Student: Which surface of the target does this minibinder cover? The target is a DUF2281 domain-containing protein from Candidatus Kuenenbacteria.

Target sequence: MDKIQSLFAKSNLSTDAQNELFKVLKLLPLAELNELCDFLKIHPEWIIKLYDNYQSKKQAADKADPKLWQKILEQEEKMIKEME

Starting binder: SPKEGYAGRIEEGIAKDTERAEKTPKGSPISIILTVWILFMTVILPDLQKVIAKDKAEAALNN

Folding the sequences together gives this model.
Amino acid sequence: MDKIQSLFAKSNLSTDAQNELFKVLKLLPLAELNELCDFLKIHPEWIIKLYDNYQSKKQAADKADPKLWQKILEQEEKMIKEME
Amino acid sequence: SPKEGYAGRIEEGIAKDTERAEKTPKGSPISIILTVWILFMTVILPDLQKVIAKDKAEAALNN
């Protein structure tokens, strides 16, 4: 838990954004959270990418907007393909 | 309703990402990212379902 908060403190996210993201991520099992921490140490740019993804999904849900949802899924496909 | 349609799309997204995660090596970067994306959807879906339930209850009262 404290390890991932230390990584977030080095990001460009506001304190409120860090706290919001942490509240969700702390729900992960400890083993998966440790794997995420290791990944984010190497790829700190993904902290903002994950935050933006979460906010976009909340916004799409709030507006019930299928165009916004489709755009999120297309972005996720691109991100996965770039990692392969 | 539009919100019910969107809840269905979230459920489909969870199922798709779960299936993809099962086919991806455990602990790989892709598996970790999929796990986080699934988590995000599982947190959002209950809140949306509560709003849908409230909307249905209010519609029933306005008969």
């Amino acid at each position: 838990m404290d390890k991932i908060q230390s990584l977030f403190a080095k990001s460009n996210l506001s304190t409120d954004a860090q706290n919001e993201l942490f509240k969700v991520l702390k729900l992960l099992p400890l083993a998966e959270l440790n794997e995420l921490c290791d990944f984010l140490k190497i790829h700190p740019e993904w902290i903002i990418k994950l935050y933006d993804n979460y906010q976009s999904k909340k916004q799409a849900a709030d507006k019930a907007d299928p165009k916004l949802w489709q755009k999120i899924l297309e972005q996720e496909e691109k991100m996965i393909k770039e990692m392969e | 309703s539009p919100k019910e349609g969107y809840a269905g799309r979230i459920e489909e997204g969870i199922a798709k990402d779960t299936e993809r995660a099962e086919k991806t090596p455990k602990g790989s970067p892709i598996s970790i990212i999929l796990t986080v994306w699934i988590l995000f959807m599982t947190v959002i879906l209950p809140d949306l379902q509560k709003v849908i339930a409230k909307d249905k209850a209010e519609a029933a009262l306005n008969n």

Tutor: A largely helical, hydrophobic face edged with charged residues. The binder's second helix lies along target leucines and aromatics, including L25, L36, F39 and W46, while its first helix reaches target W69 and the acidic E76 and E77. All structures and outcomes here are computed, and none has been measured in an experiment.

Student: What does D17S+I30P do to the binder?

Tutor: Predicted affinity holds about level, so the starting design stays. In the first helix, S17 removes a negative charge near target E76 but makes no lasting contact. In the second, I30 touches target I80 and M83, whereas P30 meets M83 and E84. The effects may cancel, or both may be small.

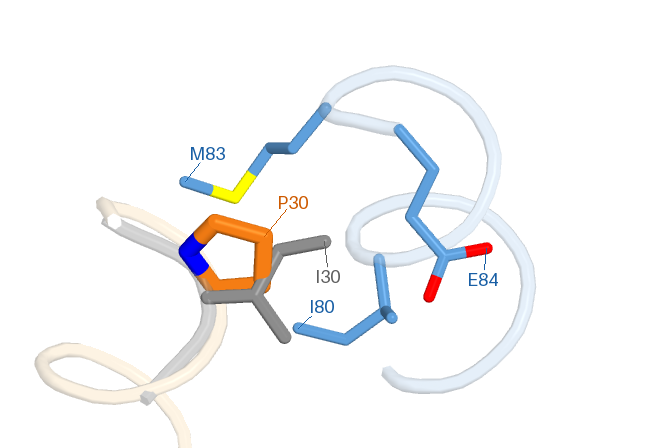
Binder I30P beside target I80, M83 and E84, with the old side chain gray, the new one orange and target residues blue. The close-ups each come from a single predicted structure, whose polar contacts are dashed; a bond that most other predictions lack is treated as absent in the text.

Student: And I32V, in the second helix?

Tutor: It is predicted to be tolerated, with no gain worth keeping. Valine retains isoleucine's contacts with target E35 and L36 and adds F39, so a smaller branched hydrophobe seems to serve equally well.

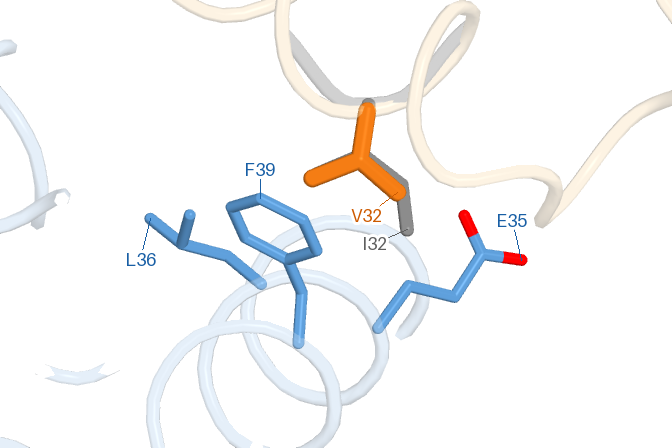
Binder I32V with target E35, L36 and F39.

Student: What about R9D+L39E, one swap in each helix?

Tutor: Predicted affinity rises, making this the best design so far. Binder position 9 touches target W69 as either arginine or aspartate. Binder L39 lies against target V24, L25, L27 and L28, while E39 keeps only L28. These contacts don't explain the gain, and this round cannot separate the two swaps.

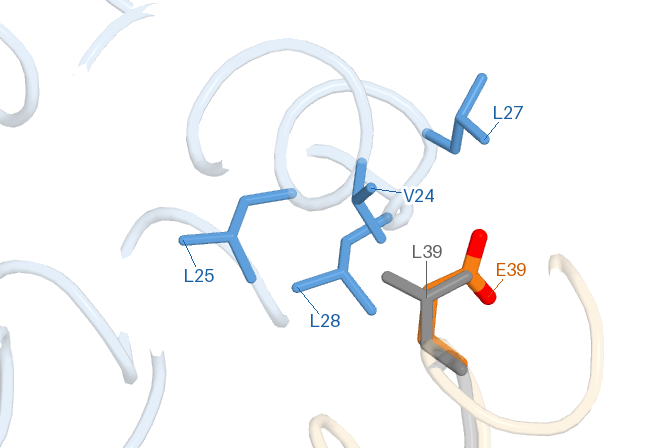
Binder L39E with target V24, L25, L27 and L28.

Student: How does R20K fare in the first helix?

Tutor: It is about even by the score and is not kept. Arginine forms salt bridges with target E77 and E84 and touches I80, while lysine finds no stable partner. Those arginine contacts apparently contribute little.

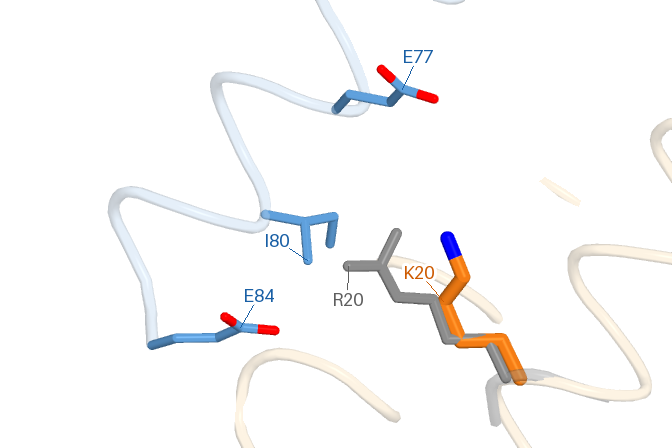
Binder R20K with target E77, I80 and E84.

Student: And K3R, near the start of the binder?

Tutor: Predicted binding is essentially unchanged, so K3 stays. Lysine only grazes target D62 and A64. Arginine hydrogen-bonds to the backbone of D62, but at the rim, competition from water may make such a bond worth little.

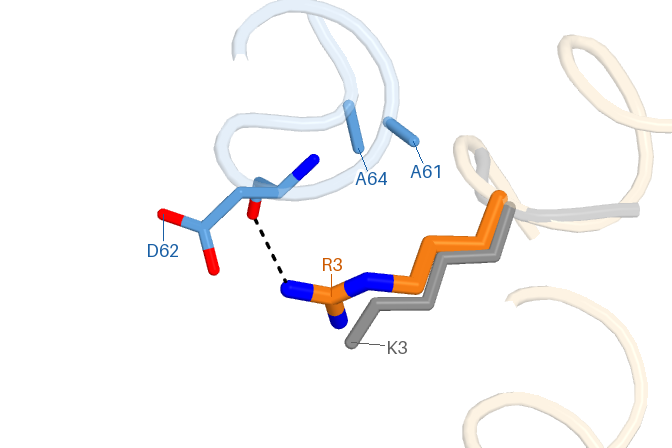
Binder K3R with target A61, D62 and A64.

Student: What happens with V36H, in the second helix?

Tutor: It is predicted to diminish binding and is dropped. Valine nestles among target L25, L36 and L50. Histidine keeps the first two but exchanges L50 for L28. A larger, polar ring probably fits poorly among leucines, which offer it no side-chain hydrogen bonds.

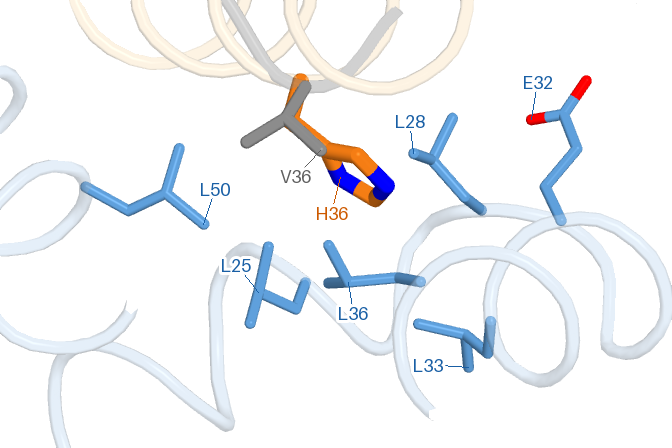
Binder V36H with target L25, L28, E32, L33, L36 and L50.

Student: What does Y6M do in the first helix?

Tutor: This swap is predicted to boost binding, and it joins the best design so far. Tyrosine hydrogen-bonds to the backbone of target K57 and touches A60, A61 and W69. Methionine gives up that bond, keeps A60 and W69, and reaches the loop at A64 and D65, along with P66. A flexible nonpolar chain may follow this surface better than a rigid ring.

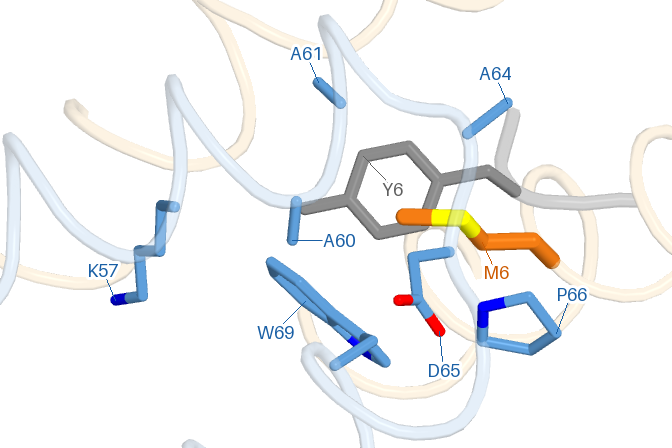
Binder Y6M with target K57, A60, A61, A64, D65, P66 and W69.

Student: What about I10H+T35I?

Tutor: Predicted affinity falls sharply, and both are discarded. Beforehand, binder I10 rests on target W69, and binder T35 on target E32. The variant cannot be placed reliably on the target, so its contacts are unknown. A more polar neighbour for the tryptophan or a greasier one for the glutamate could be responsible.

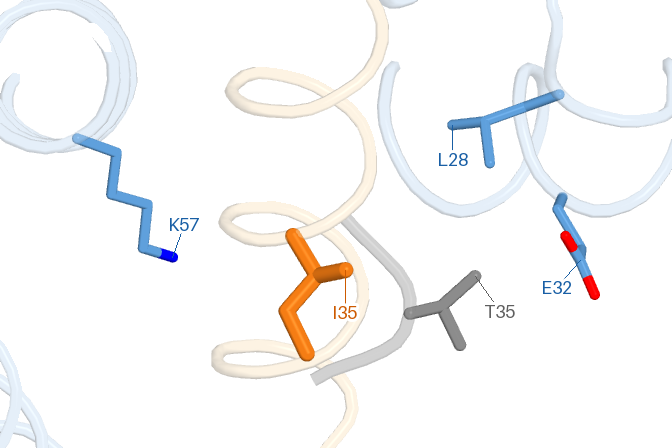
Binder T35I with target L28, E32 and K57, the variant overlaid on the earlier design's pose.

Student: And W37E, in the second helix?

Tutor: That is inferior by the score, so tryptophan stays. Its broad ring spans target W46, N53, E76, M79 and I80. Glutamate touches only E76, placing like charges together. Both lost packing and repulsion could contribute.

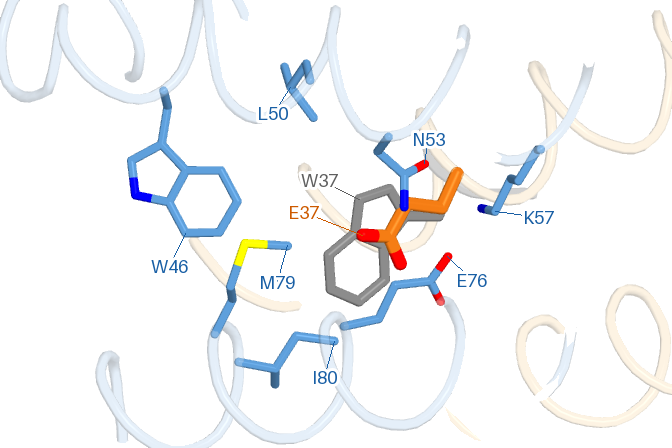
Binder W37E with target W46, L50, N53, K57, E76, M79 and I80.

Student: What about the opposite charge, W37K?

Tutor: It is predicted to be severely damaging and is also dropped. Lysine forms a salt bridge with target E76 and touches I80, but loses W46, N53 and M79. Binder I30 also loses target I80 and M83. Since either charge does harm, the site probably depends on tryptophan's large nonpolar surface.

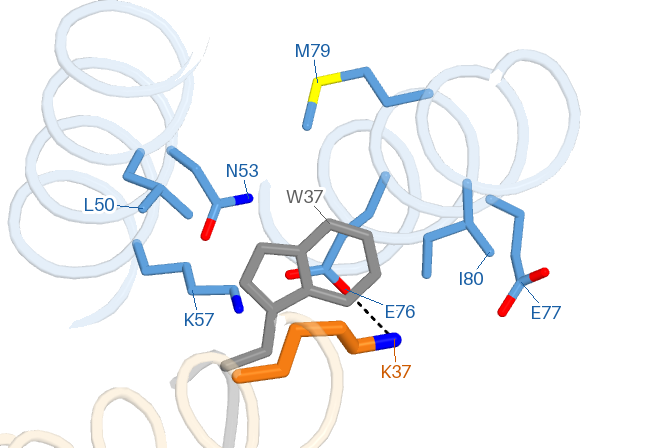
Binder W37K with target L50, N53, K57, E76, E77, M79 and I80.

Student: How does I10F+R20K do?

Tutor: Predicted affinity scarcely moves, and neither is kept. Binder F10 leans on target W69 as isoleucine does, preserving a hydrophobic pairing. Binder R20 forms a salt bridge with target E77, whereas K20 pairs with E84.

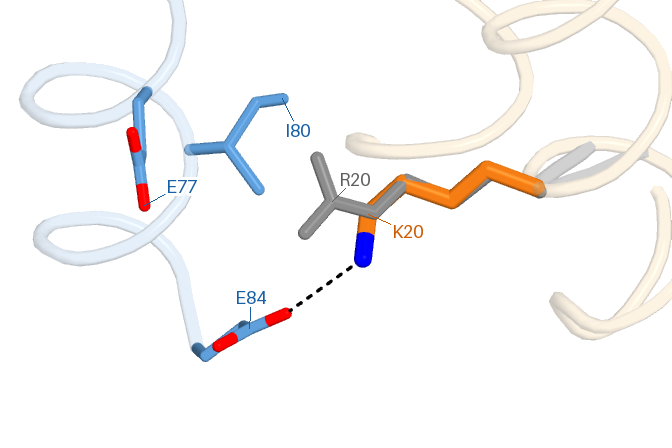
Binder R20K with target E77, I80 and E84.

Student: And I44E, further along the second helix?

Tutor: It is predicted to be tolerated without improving anything, so I44 stays. Isoleucine touches target K58, A61 and W69. Glutamate keeps K58 and sits near the like-charged D62. This position may be exposed enough to accommodate a charge.

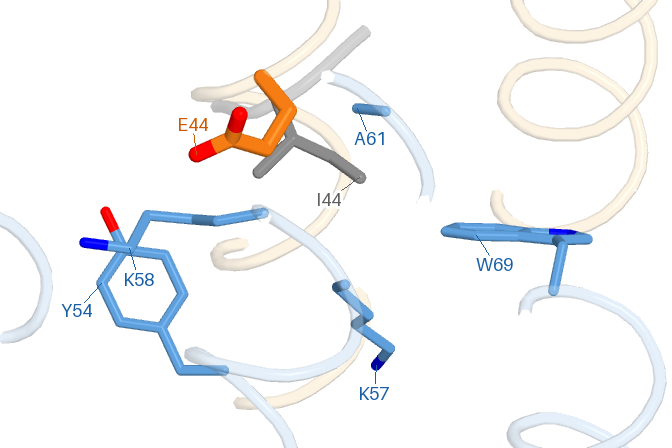
Binder I44E with target Y54, K57, K58, A61 and W69.

Student: What about L48E, a turn beyond it?

Tutor: Predicted affinity falls, and the swap is set aside. Leucine touches target A64, while glutamate has no consistent contact. Binder K3, M6 and I44 also lose contacts with target A64, A60 and A61, respectively. The leucine may help seat this end of the binder.

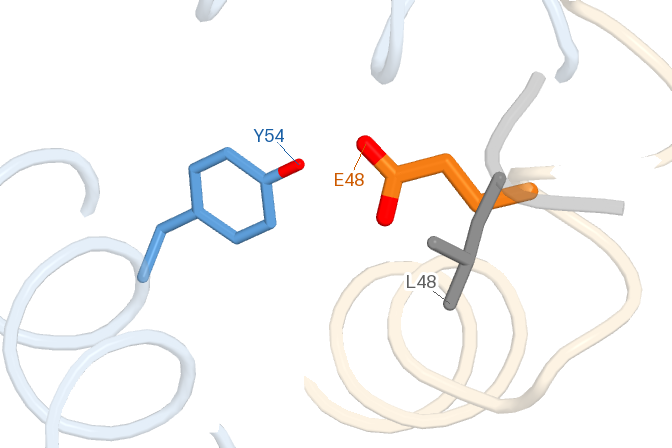
Binder L48E with target Y54, the old binder overlaid on the new pose.

Student: What happens with E39L, restoring the binder's original leucine?

Tutor: It is predicted to be advantageous and gives a new best design so far. Glutamate in this design touches target L27 and L28. Leucine keeps those and regains V24 and L25, a natural match for a nonpolar patch. This suggests that R9D supplied the earlier paired gain, though it is never tried alone and Y6M has since been added.

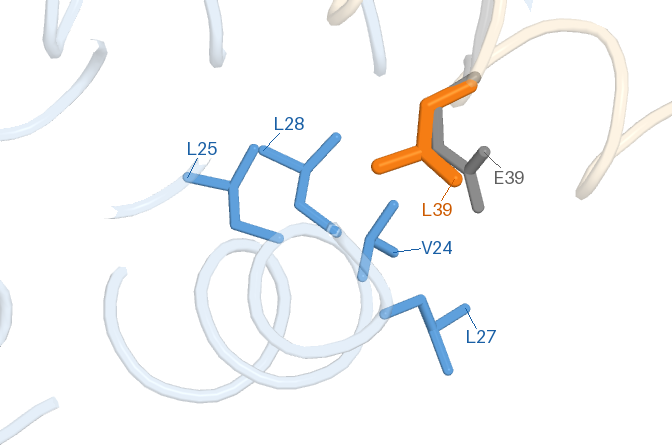
Binder E39L with target V24, L25, L27 and L28.

Student: And I32H?

Tutor: It is far inferior by the score, so isoleucine remains. Binder I32 fits against target E32, E35, L36 and F39, but with histidine no trustworthy arrangement of the complex emerges. Given that valine is tolerated, the site probably favors a compact hydrophobe over a polar ring.

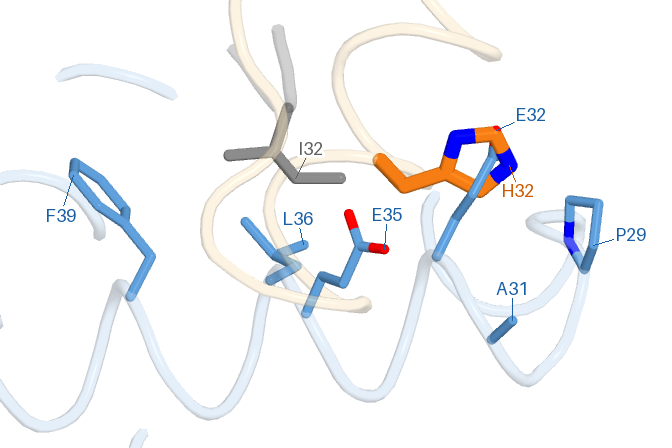
Binder I32H with target P29, A31, E32, E35, L36 and F39, the variant overlaid on the earlier design's pose.

Student: What does K16H+L48Q do?

Tutor: The pair is predicted to diminish binding greatly and is not kept. Binder K16 forms a salt bridge with target E77, which the mostly uncharged histidine only brushes. Binder L48 just reaches target A61, and glutamine has no lasting partner. Either swap could matter, since L48E alone also does harm.

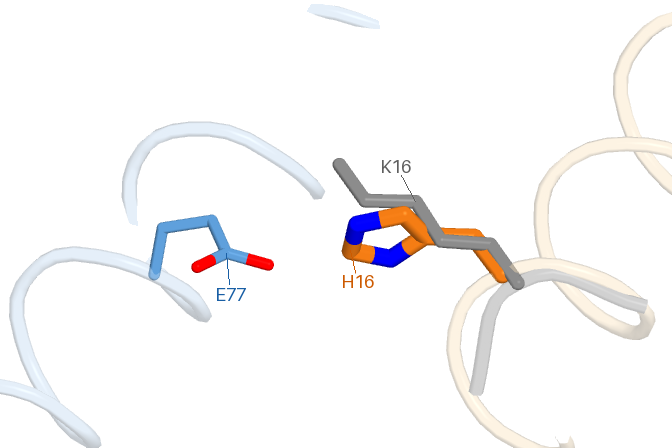
Binder K16H with target E77.

Student: Which design comes out best overall?

Tutor: The one carrying Y6M+R9D, with binder L39 restored. Its predicted affinity is far above that of the starting design, and its interface is modelled with confidence.

Final binder: SPKEGMAGDIEEGIAKDTERAEKTPKGSPISIILTVWILFMTVILPDLQKVIAKDKAEAALNN

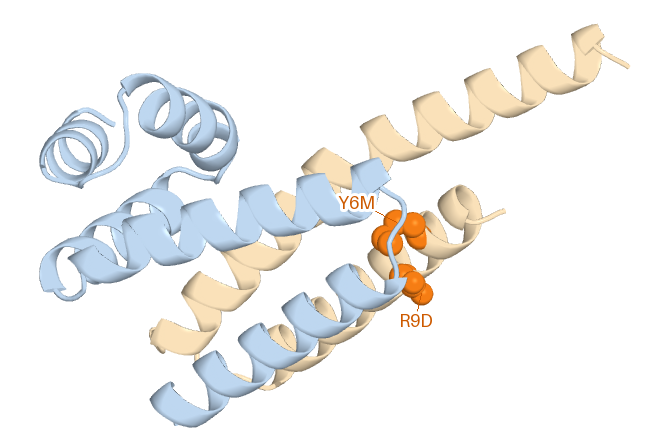
The whole final complex, with the target pale blue, the binder pale orange and side chains that differ from the start as orange spheres.

Student: So what does this target want from a binder?

Tutor: The predictions favor a nonpolar face on the binder's second helix. That means isoleucine or valine at 32 against target L36 and F39, valine at 36 among the target's leucines, tryptophan at 37 across target W46, M79 and I80, and leucine at 39 beside target V24 through L28. Binder I33 and F40 also make broad hydrophobic contacts, though neither is varied.

In the binder's first helix, they favor methionine at 6 and a hydrophobe at 10 beside target W69. Aspartate at 9 and the lysine at 16 that pairs with target E77 seem worth keeping, on evidence from paired swaps. Binder positions 3, 20 and 44 accept the substitutions tried.

The predictions argue against histidine at binder positions 32 or 36 and against a charge at 37, 48 or, in the case of glutamate, 39. Above all, they disfavor trading the tryptophan's broad hydrophobic contact for a salt bridge.